# Refining a minibinder against a bacterial BMC domain protein

The starting design was a 63-residue minibinder that laid a short strand and two helices against its target, a bacterial BMC domain-containing protein. All structures described here were modeled, and all binding outcomes were predicted from them rather than measured.

Target sequence: MKAIGMIETKGLVGAIEAVDSMVKSANVEVLGLQQSGGGLVAVFVQGDVGAVKAAIDAGAASVKKVSEIVSVHIIARPSEETMKVLPAWDKPAKGK

Starting design: SNVTPFPNGGEDFLELTLKAIPMYKRMVEDAKAAGDKKKAAELQEEYDVLLGVAARTKERIAQ

The two are predicted to dock like this:
């Protein structure tokens, strides 16, 4: 099971910059994005845990030059239940 | 839905980035028309970021 990385930024352009930097810096694939309320955008990548850690480090450094980082997360071994809720894993399913 | 999955990875990411470009171009023009030079300059920088990302993403997908 591949690791999951997430960077959350203020605004869409910051999130797009994060993806560009991450895929340029490490062997990761972009999974999608989630727009949280308040103009926050989270982007999600997948790859081997070492690659995800390298991607997060590079993406966070690059984004700080153009936007604000709200949070970062790495899940080294996501469960099948976690995979079902991505990219919405930081919000509970409605009605539960 | 506030979720945009990219089942085709970089190709879907490119599509999102390309859709954002004309939106940000219009936002720059609107800020200039309103006389808000600071806002227009900030939006111009974001627009330029989008152009660069789109170009690099096209190159990566072609490889």
């Amino acid at each position: 099971m591949k690791a999951i990385g997430m960077i959350e930024t203020k605004g869409l352009v910051g999130a797009i910059e994060a993806v560009d930097s991450m895929v340029k810096s490490a062997n990761v694939e972009v999974l999608g994005l989630q727009q949280s309320g308040g103009g926050l955008v989270a982007v999600f990548v997948q790859g081997d845990v070492g690659a995800v850690k390298a991607a997060i480090d590079a993406g966070a450094a690059s984004v700080k030059k153009v936007s604000e980082i709200v949070s970062v997360h790495i899940i080294a071994r996501p469960s099948e239940e976690t995979m079902k809720v991505l990219p919405a894993w930081d919000k509970p399913a409605k009605g539960k | 839905s506030n979720v945009t999955p990219f089942p085709n990875g970089g190709e879907d990411f490119l599509e999102l980035t390309l859709k954002a470009i004309p939106m940000y171009k219009r936002m720059v023009e609107d800020a200039k028309a309103a006389g808000d030079k600071k806002k227009a300059a900030e939006l111009q920088e974001e627009y330029d970021v989008l152009l660069g990302v789109a170009a690099r993403t096209k190159e990566r997908i072609a490889q």

The binder's strand paired with a target strand, through backbone hydrogen bonds from N2 and T4 to target Q35 and L33. In the following loop, F6 lay across target V30 to L33 and hydrogen-bonded to the backbone of L31. From the binder's first helix, F13 touched target I16 and V19, L16 touched target L33, and Y24 touched target V13. From the second, E46, V49, L50 and V53 covered the target helix between V13 and D20, while R56 and R60 formed salt bridges with target D20.

Each round mutated the best binder so far, called the reference, and was judged against it.

## The two helices

In round 1, the sequence containing E46F/L50Y was predicted to bind far more loosely and was discarded. E46 had rested on target V13, and L50 on target V13 and I16. The variant could not be placed reliably on the target. Two aromatic rings may have crowded this patch, although their effects were not separated.

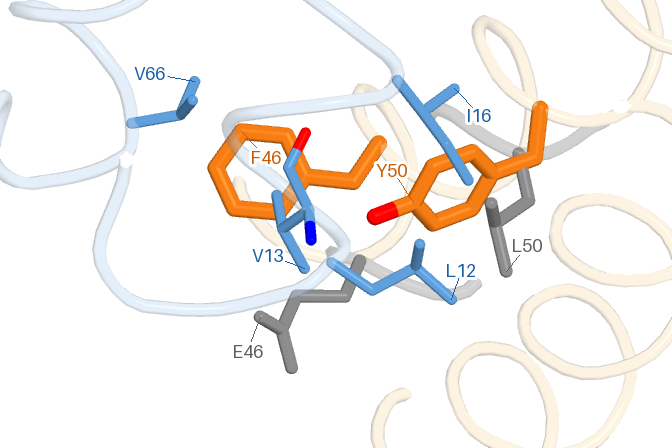
E46F and L50Y near target L12, V13, I16 and V66, with old side chains in gray, new ones in orange and target residues in blue. In every panel, a dashed line is a polar contact in that particular model; the discussion ignores those that don't recur across predictions.

In round 2, the R60H variant seemed from its model to bind much less strongly than the reference. Arginine had paired with target D20 and leaned on V23, whereas the shorter, mostly uncharged histidine held no lasting contact. Elsewhere, V49 gained target V66 and F6 lost its packing against target L31. Losing arginine's reach and charge plausibly hurt in this particular sequence, and R60 stayed.

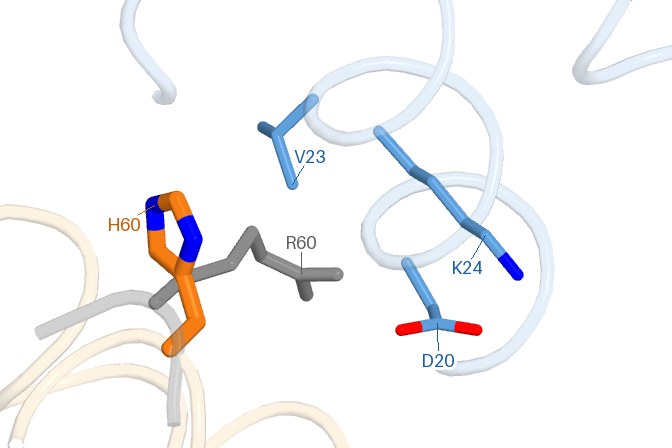
R60H beside target D20, V23 and K24.

Round 3 introduced M27K, which the prediction marked as probably a better binder. Neither methionine nor lysine at this first-helix position touched the target consistently. Binder L16 gained a contact with target I16, and N2 lost one hydrogen bond to the backbone of target Q35, but these shifts did not clearly explain the gain. M27K entered the reference.

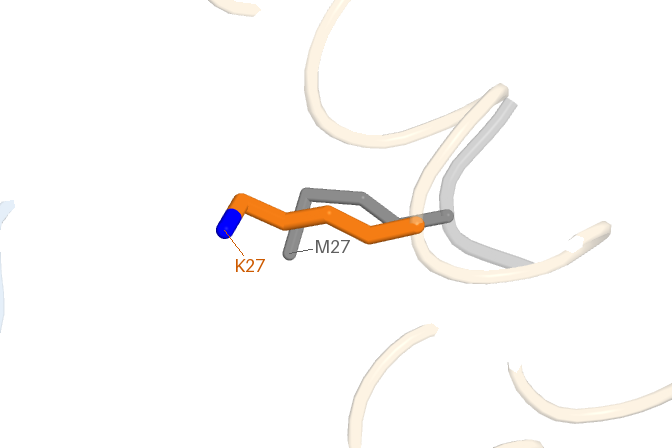
M27K, with no target residue near enough to be drawn.

## The strand, loop and adjoining helix faces

As a result of P5F/T17E/V49I in round 4, predicted affinity fell sharply, and the set was dropped. F5 touched target A88 as proline had, binder E17 pressed on target I16 where threonine had only grazed it, and I49 added target V66 to its contact with V13. A carboxylate against a hydrophobic side chain could have been costly, but no single mutation could be blamed.

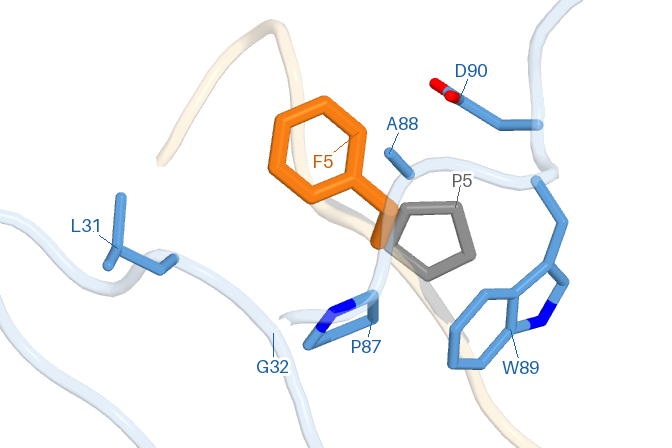
P5F among target L31, G32 and P87 to D90.

In round 5, the complex with the L16R variant was computed to be far less tight than that of the reference. Leucine had nestled against target I16 and L33, and with arginine no dependable binding arrangement emerged. These nonpolar neighbors probably could not compensate a charged group for the water it would lose. Leucine was retained.

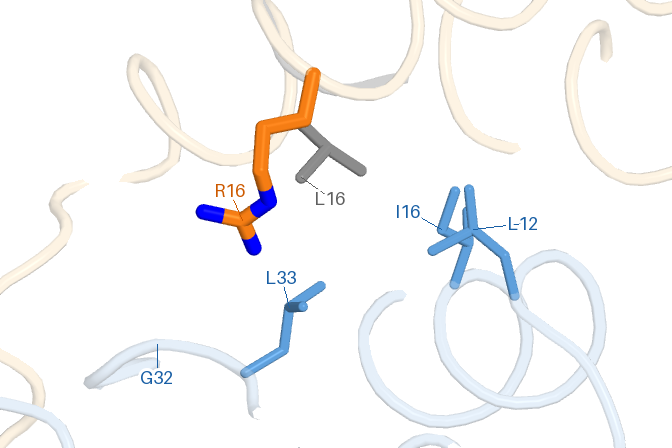
L16R, overlaid on the earlier design's pose, near target L12, I16, G32 and L33.

If round 6's N2Q/G9L/T57N went ahead, the reference was expected to remain much the better binder, so it was left unchanged. N2 had paired with the backbone of target Q35, while G9 and T57 had only brushed target V30 and D20, respectively. The variant's placement was uncertain. Replacing a flexible loop glycine might have strained the turn, but that change was not tested alone.

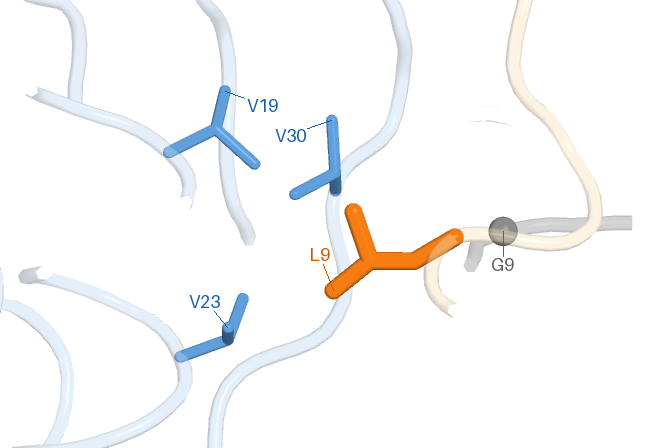
G9L near target V19, V23 and V30.

In round 7, the sequence containing T4V/G10E/L16F was predicted to bind more tightly. V4 preserved threonine's backbone hydrogen bond and packing with target L33. Where glycine had skimmed target V30, E10 reached target V23, which R60 ceased to touch. F16 kept target I16 and L33 and added L12, suggesting that the ring filled this hydrophobic site more fully. The gain belonged to the three mutations together, and all were carried forward.

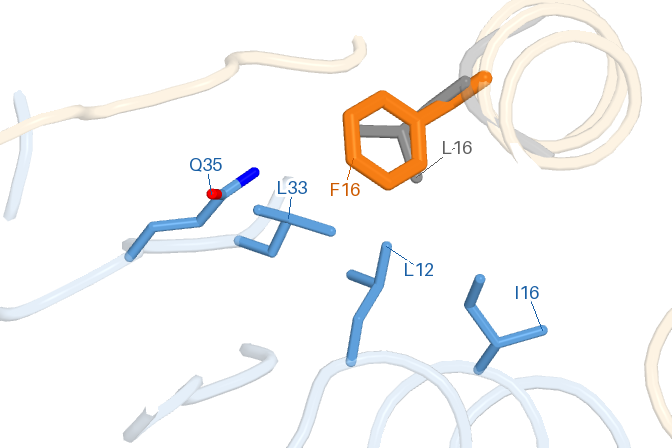
L16F among target L12, I16, L33 and Q35.

The V3I/F6V/F16L variant of round 8 appeared, in prediction, to bind far less strongly than the new reference and was rejected. V3 had contacted target Q34, P87 and W89, F6 had spanned target V30 to L33, and F16 had bridged target L12, I16 and L33. No trustworthy pose remained. Removing two rings at once probably left too little nonpolar surface, though V3I may have contributed.

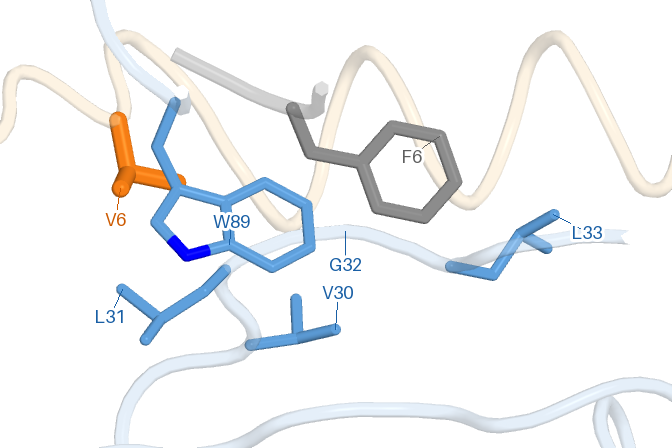
F6V, overlaid on the earlier design's pose, beside target V30 to L33 and W89.

## The strand and the second helix

With V3I/E46D/V53I in round 9, computed affinity dropped steeply, and the reference stood. Besides enlarging the strand's V3, the set shortened E46, which had touched target V13, and enlarged V53, which had touched target I16 and D20. The substitutions were chemically conservative, yet the modeled complex was too uncertain to show what had been disturbed.

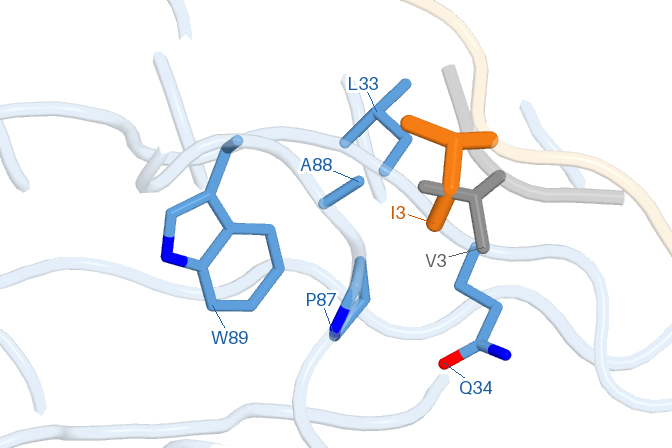
V3I near target L33, Q34, P87, A88 and W89.

In round 10, the V3A/E46P/R60H complex was modeled as about as tight as the reference complex, and the set was not adopted. A3 kept only target P87, P46 still met target V13, and H60 exchanged the salt bridge for packing on target K24. N2 gained packing on target Q35, while S1 lost target Q34 and E10 lost target V23. Given round 2, the cost of R60H apparently depended on the surrounding sequence.

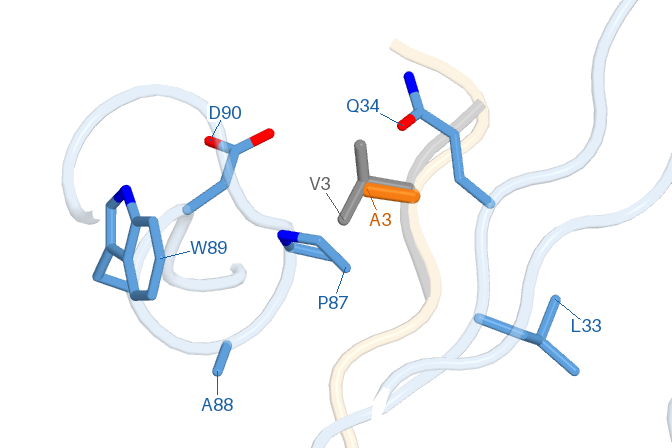
V3A near target L33, Q34 and P87 to D90.

If D48N/V49I went ahead in round 11, the reference was predicted to be outperformed. Position 48 made no stable target contact before or after losing its charge. At position 49, isoleucine's extra carbon extended the contact from target V13 to V66, a plausible benefit on a nonpolar surface. However, V49I had also belonged to round 4's unfavorable set and was never tried alone. Both mutations joined the reference.

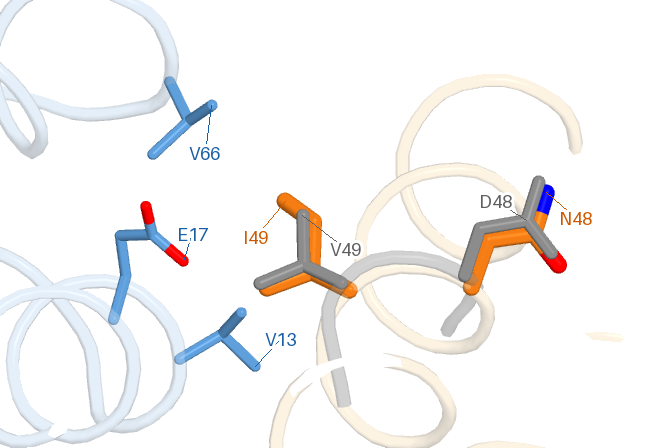
V49I and D48N with target V13, E17 and V66.

In round 12, the sequence containing N2L/P5E bound with essentially unchanged predicted tightness and was not kept. L2 maintained the backbone pairing with target Q35 and replaced asparagine's additional hydrogen bond with packing. E5, like proline, only skirted target L31, G32 and W89, and it also grazed D90. The backbone seemed to matter more here than the side chains.

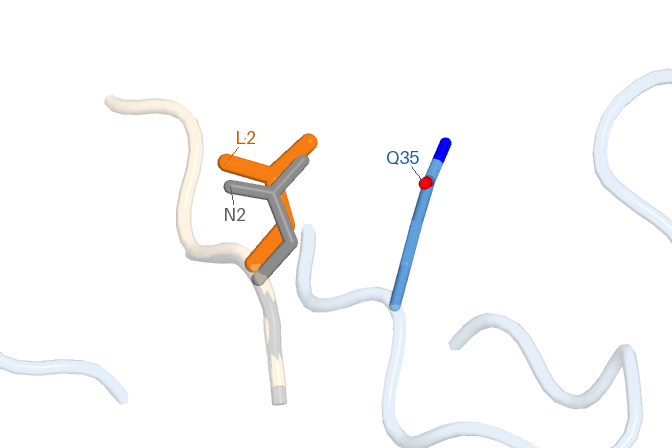
N2L beside target Q35.

## The helix faces and the strand's surroundings

Round 13's E11Q/V53K variant seemed, as modeled, to bind much less strongly than the reference and was set aside. E11 had made no persistent contact, whereas V53 had sat against target I16 and D20. Lysine might in principle have paired with that aspartate, but no convincing complex formed. Placing a long, charged side chain against target I16 was the likelier problem.

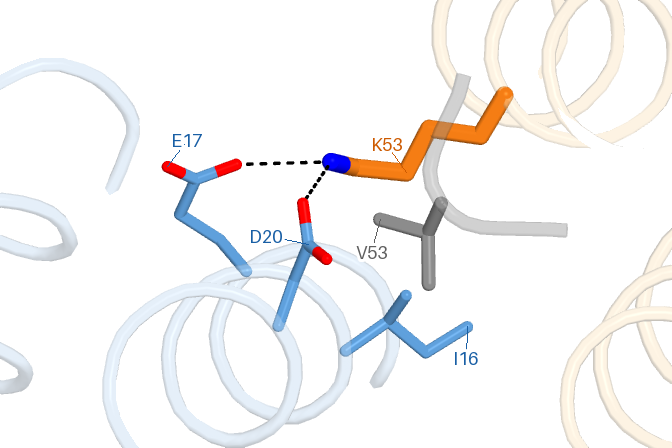
V53K near target I16, E17 and D20.

Round 14 introduced P5L/F13V/I49H, predicted to be a far worse binder and therefore not retained. P5 had been peripheral, but F13 had covered target I16 and V19, and I49 had covered target V13 and V66. The variant had no well-defined position on the target. Shrinking one hydrophobic contact while making another polar may have loosened both helices.

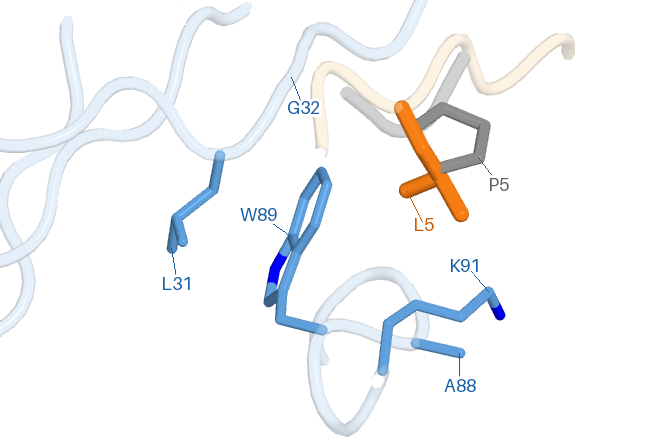
P5L near target L31, G32, A88, W89 and K91.

After V3L in round 15, predicted affinity roughly held. Leucine kept target P87 and traded Q34 and W89 for A88, suggesting that this target loop allowed more than one way of packing a small aliphatic group. Valine stayed in the reference.

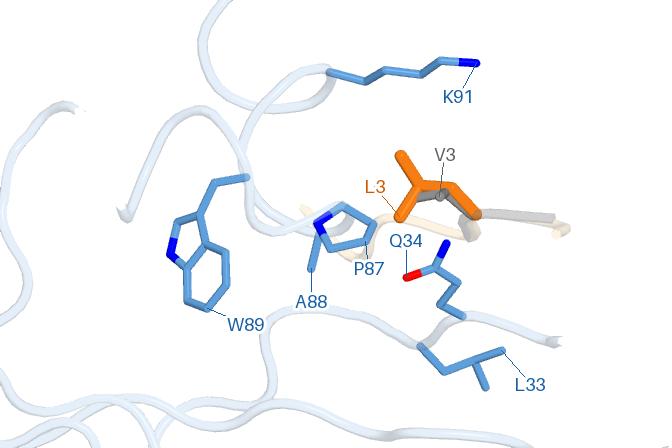
V3L among target L33, Q34, P87, A88, W89 and K91.

In round 16, the P5N/F13Y/T57S complex was computed to be about as tight as that of the reference, which remained in place. N5 packed against target P87 and A88 and hydrogen-bonded to the latter's backbone. Y13 preserved the ring's contacts and added hydrogen bonds to the backbone of target I16 and D20. S57 lost threonine's faint touch on target D20, and E10 lost target V23. The new hydrogen bonds may merely have replaced bonds to water.

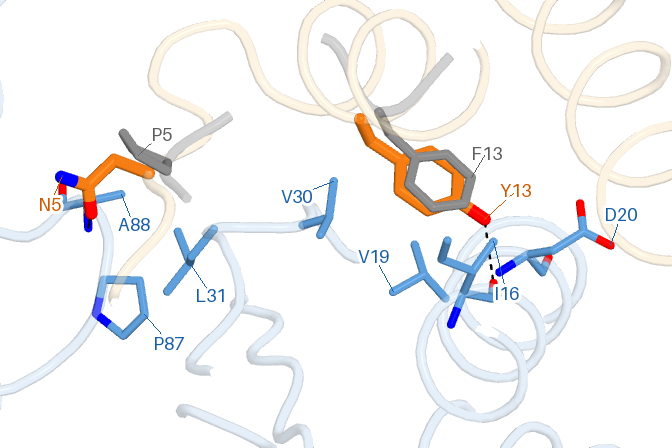
F13Y and P5N with target I16, V19, D20, V30, L31, P87 and A88.

## The loop after the strand

If round 17's P7R/E11D/R56N went ahead, the reference was expected to be roughly matched, and the set was not taken up. P7 had rested on target P92, whereas R7 only brushed target K91 and A93. Position 11 still had no regular partner. N56 replaced the salt bridge to target D20 with a hydrogen bond and packing, and it removed a positive charge near target K24. Lost attraction and relieved repulsion may have canceled.

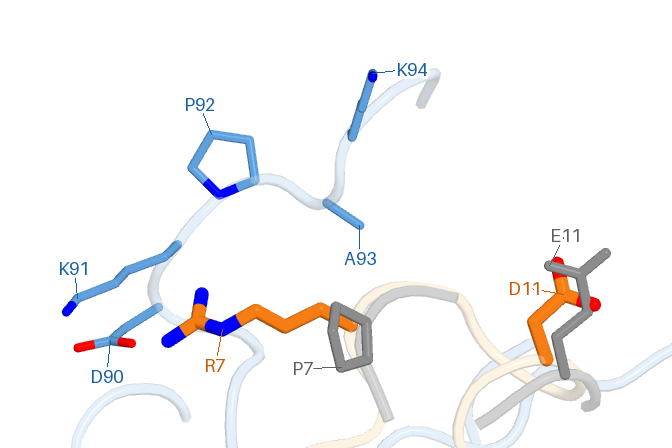
P7R and E11D with target D90 to K94.

In round 18, the sequence containing F6M was predicted to bind far more loosely, so phenylalanine stayed. The ring had covered target V30 to L33, but methionine touched only target L31 and W89 and lacked the backbone hydrogen bond. N2 also lost a hydrogen bond to target Q35, and V4 its packing on target L33. The flat, rigid ring probably steadied the whole adjoining strand.

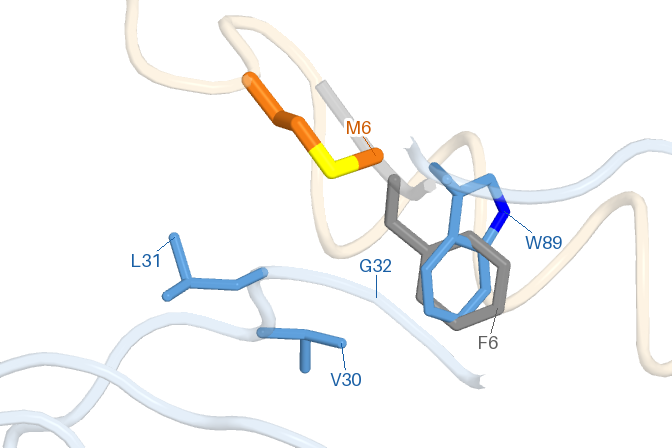
F6M, with the old binder overlaid on the new pose, near target V30, L31, G32 and W89.

## The whole interface

The best design was the reference from round 11, carrying T4V/G10E/L16F/M27K/D48N/V49I. It was predicted to bind far better than the starting design, and its interface was modeled with confidence.

Final design: SNVVPFPNGEEDFLEFTLKAIPMYKRKVEDAKAAGDKKKAAELQEEYNILLGVAARTKERIAQ

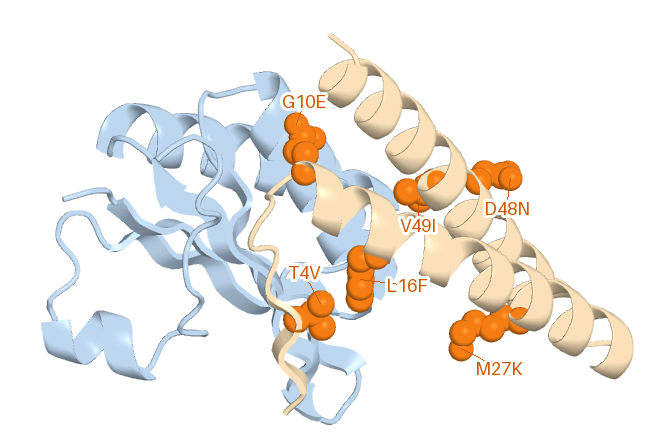
The final complex, with the target in pale blue, the binder in pale orange and the side chains that differ from the start as orange spheres.

The predictions favored a binder whose positions 2 and 4 paired with the backbone of target Q35 and L33, followed by phenylalanine at 6. They also favored aromatic rings at 13 and 16, over target L12, I16, V19 and L33, and aliphatic side chains at 49, 50 and 53, over target V13, I16 and V66. Target D20 was suited by arginine at 60 and by arginine or asparagine at 56, although the need for a salt bridge depended on context. Binder positions 2, 3, 5 and 7 accepted some substitutions without predicted gain.

The clearest changes to avoid were arginine at 16, methionine in place of the ring at 6 and, on its own, histidine at 60. Combined mutations gave weaker grounds for avoiding paired aromatics at 46 and 50, a small residue at 13, a bulky one at 9, and charged or polar groups at 17, 49 and 53, where the binder faced the target's hydrophobic surface.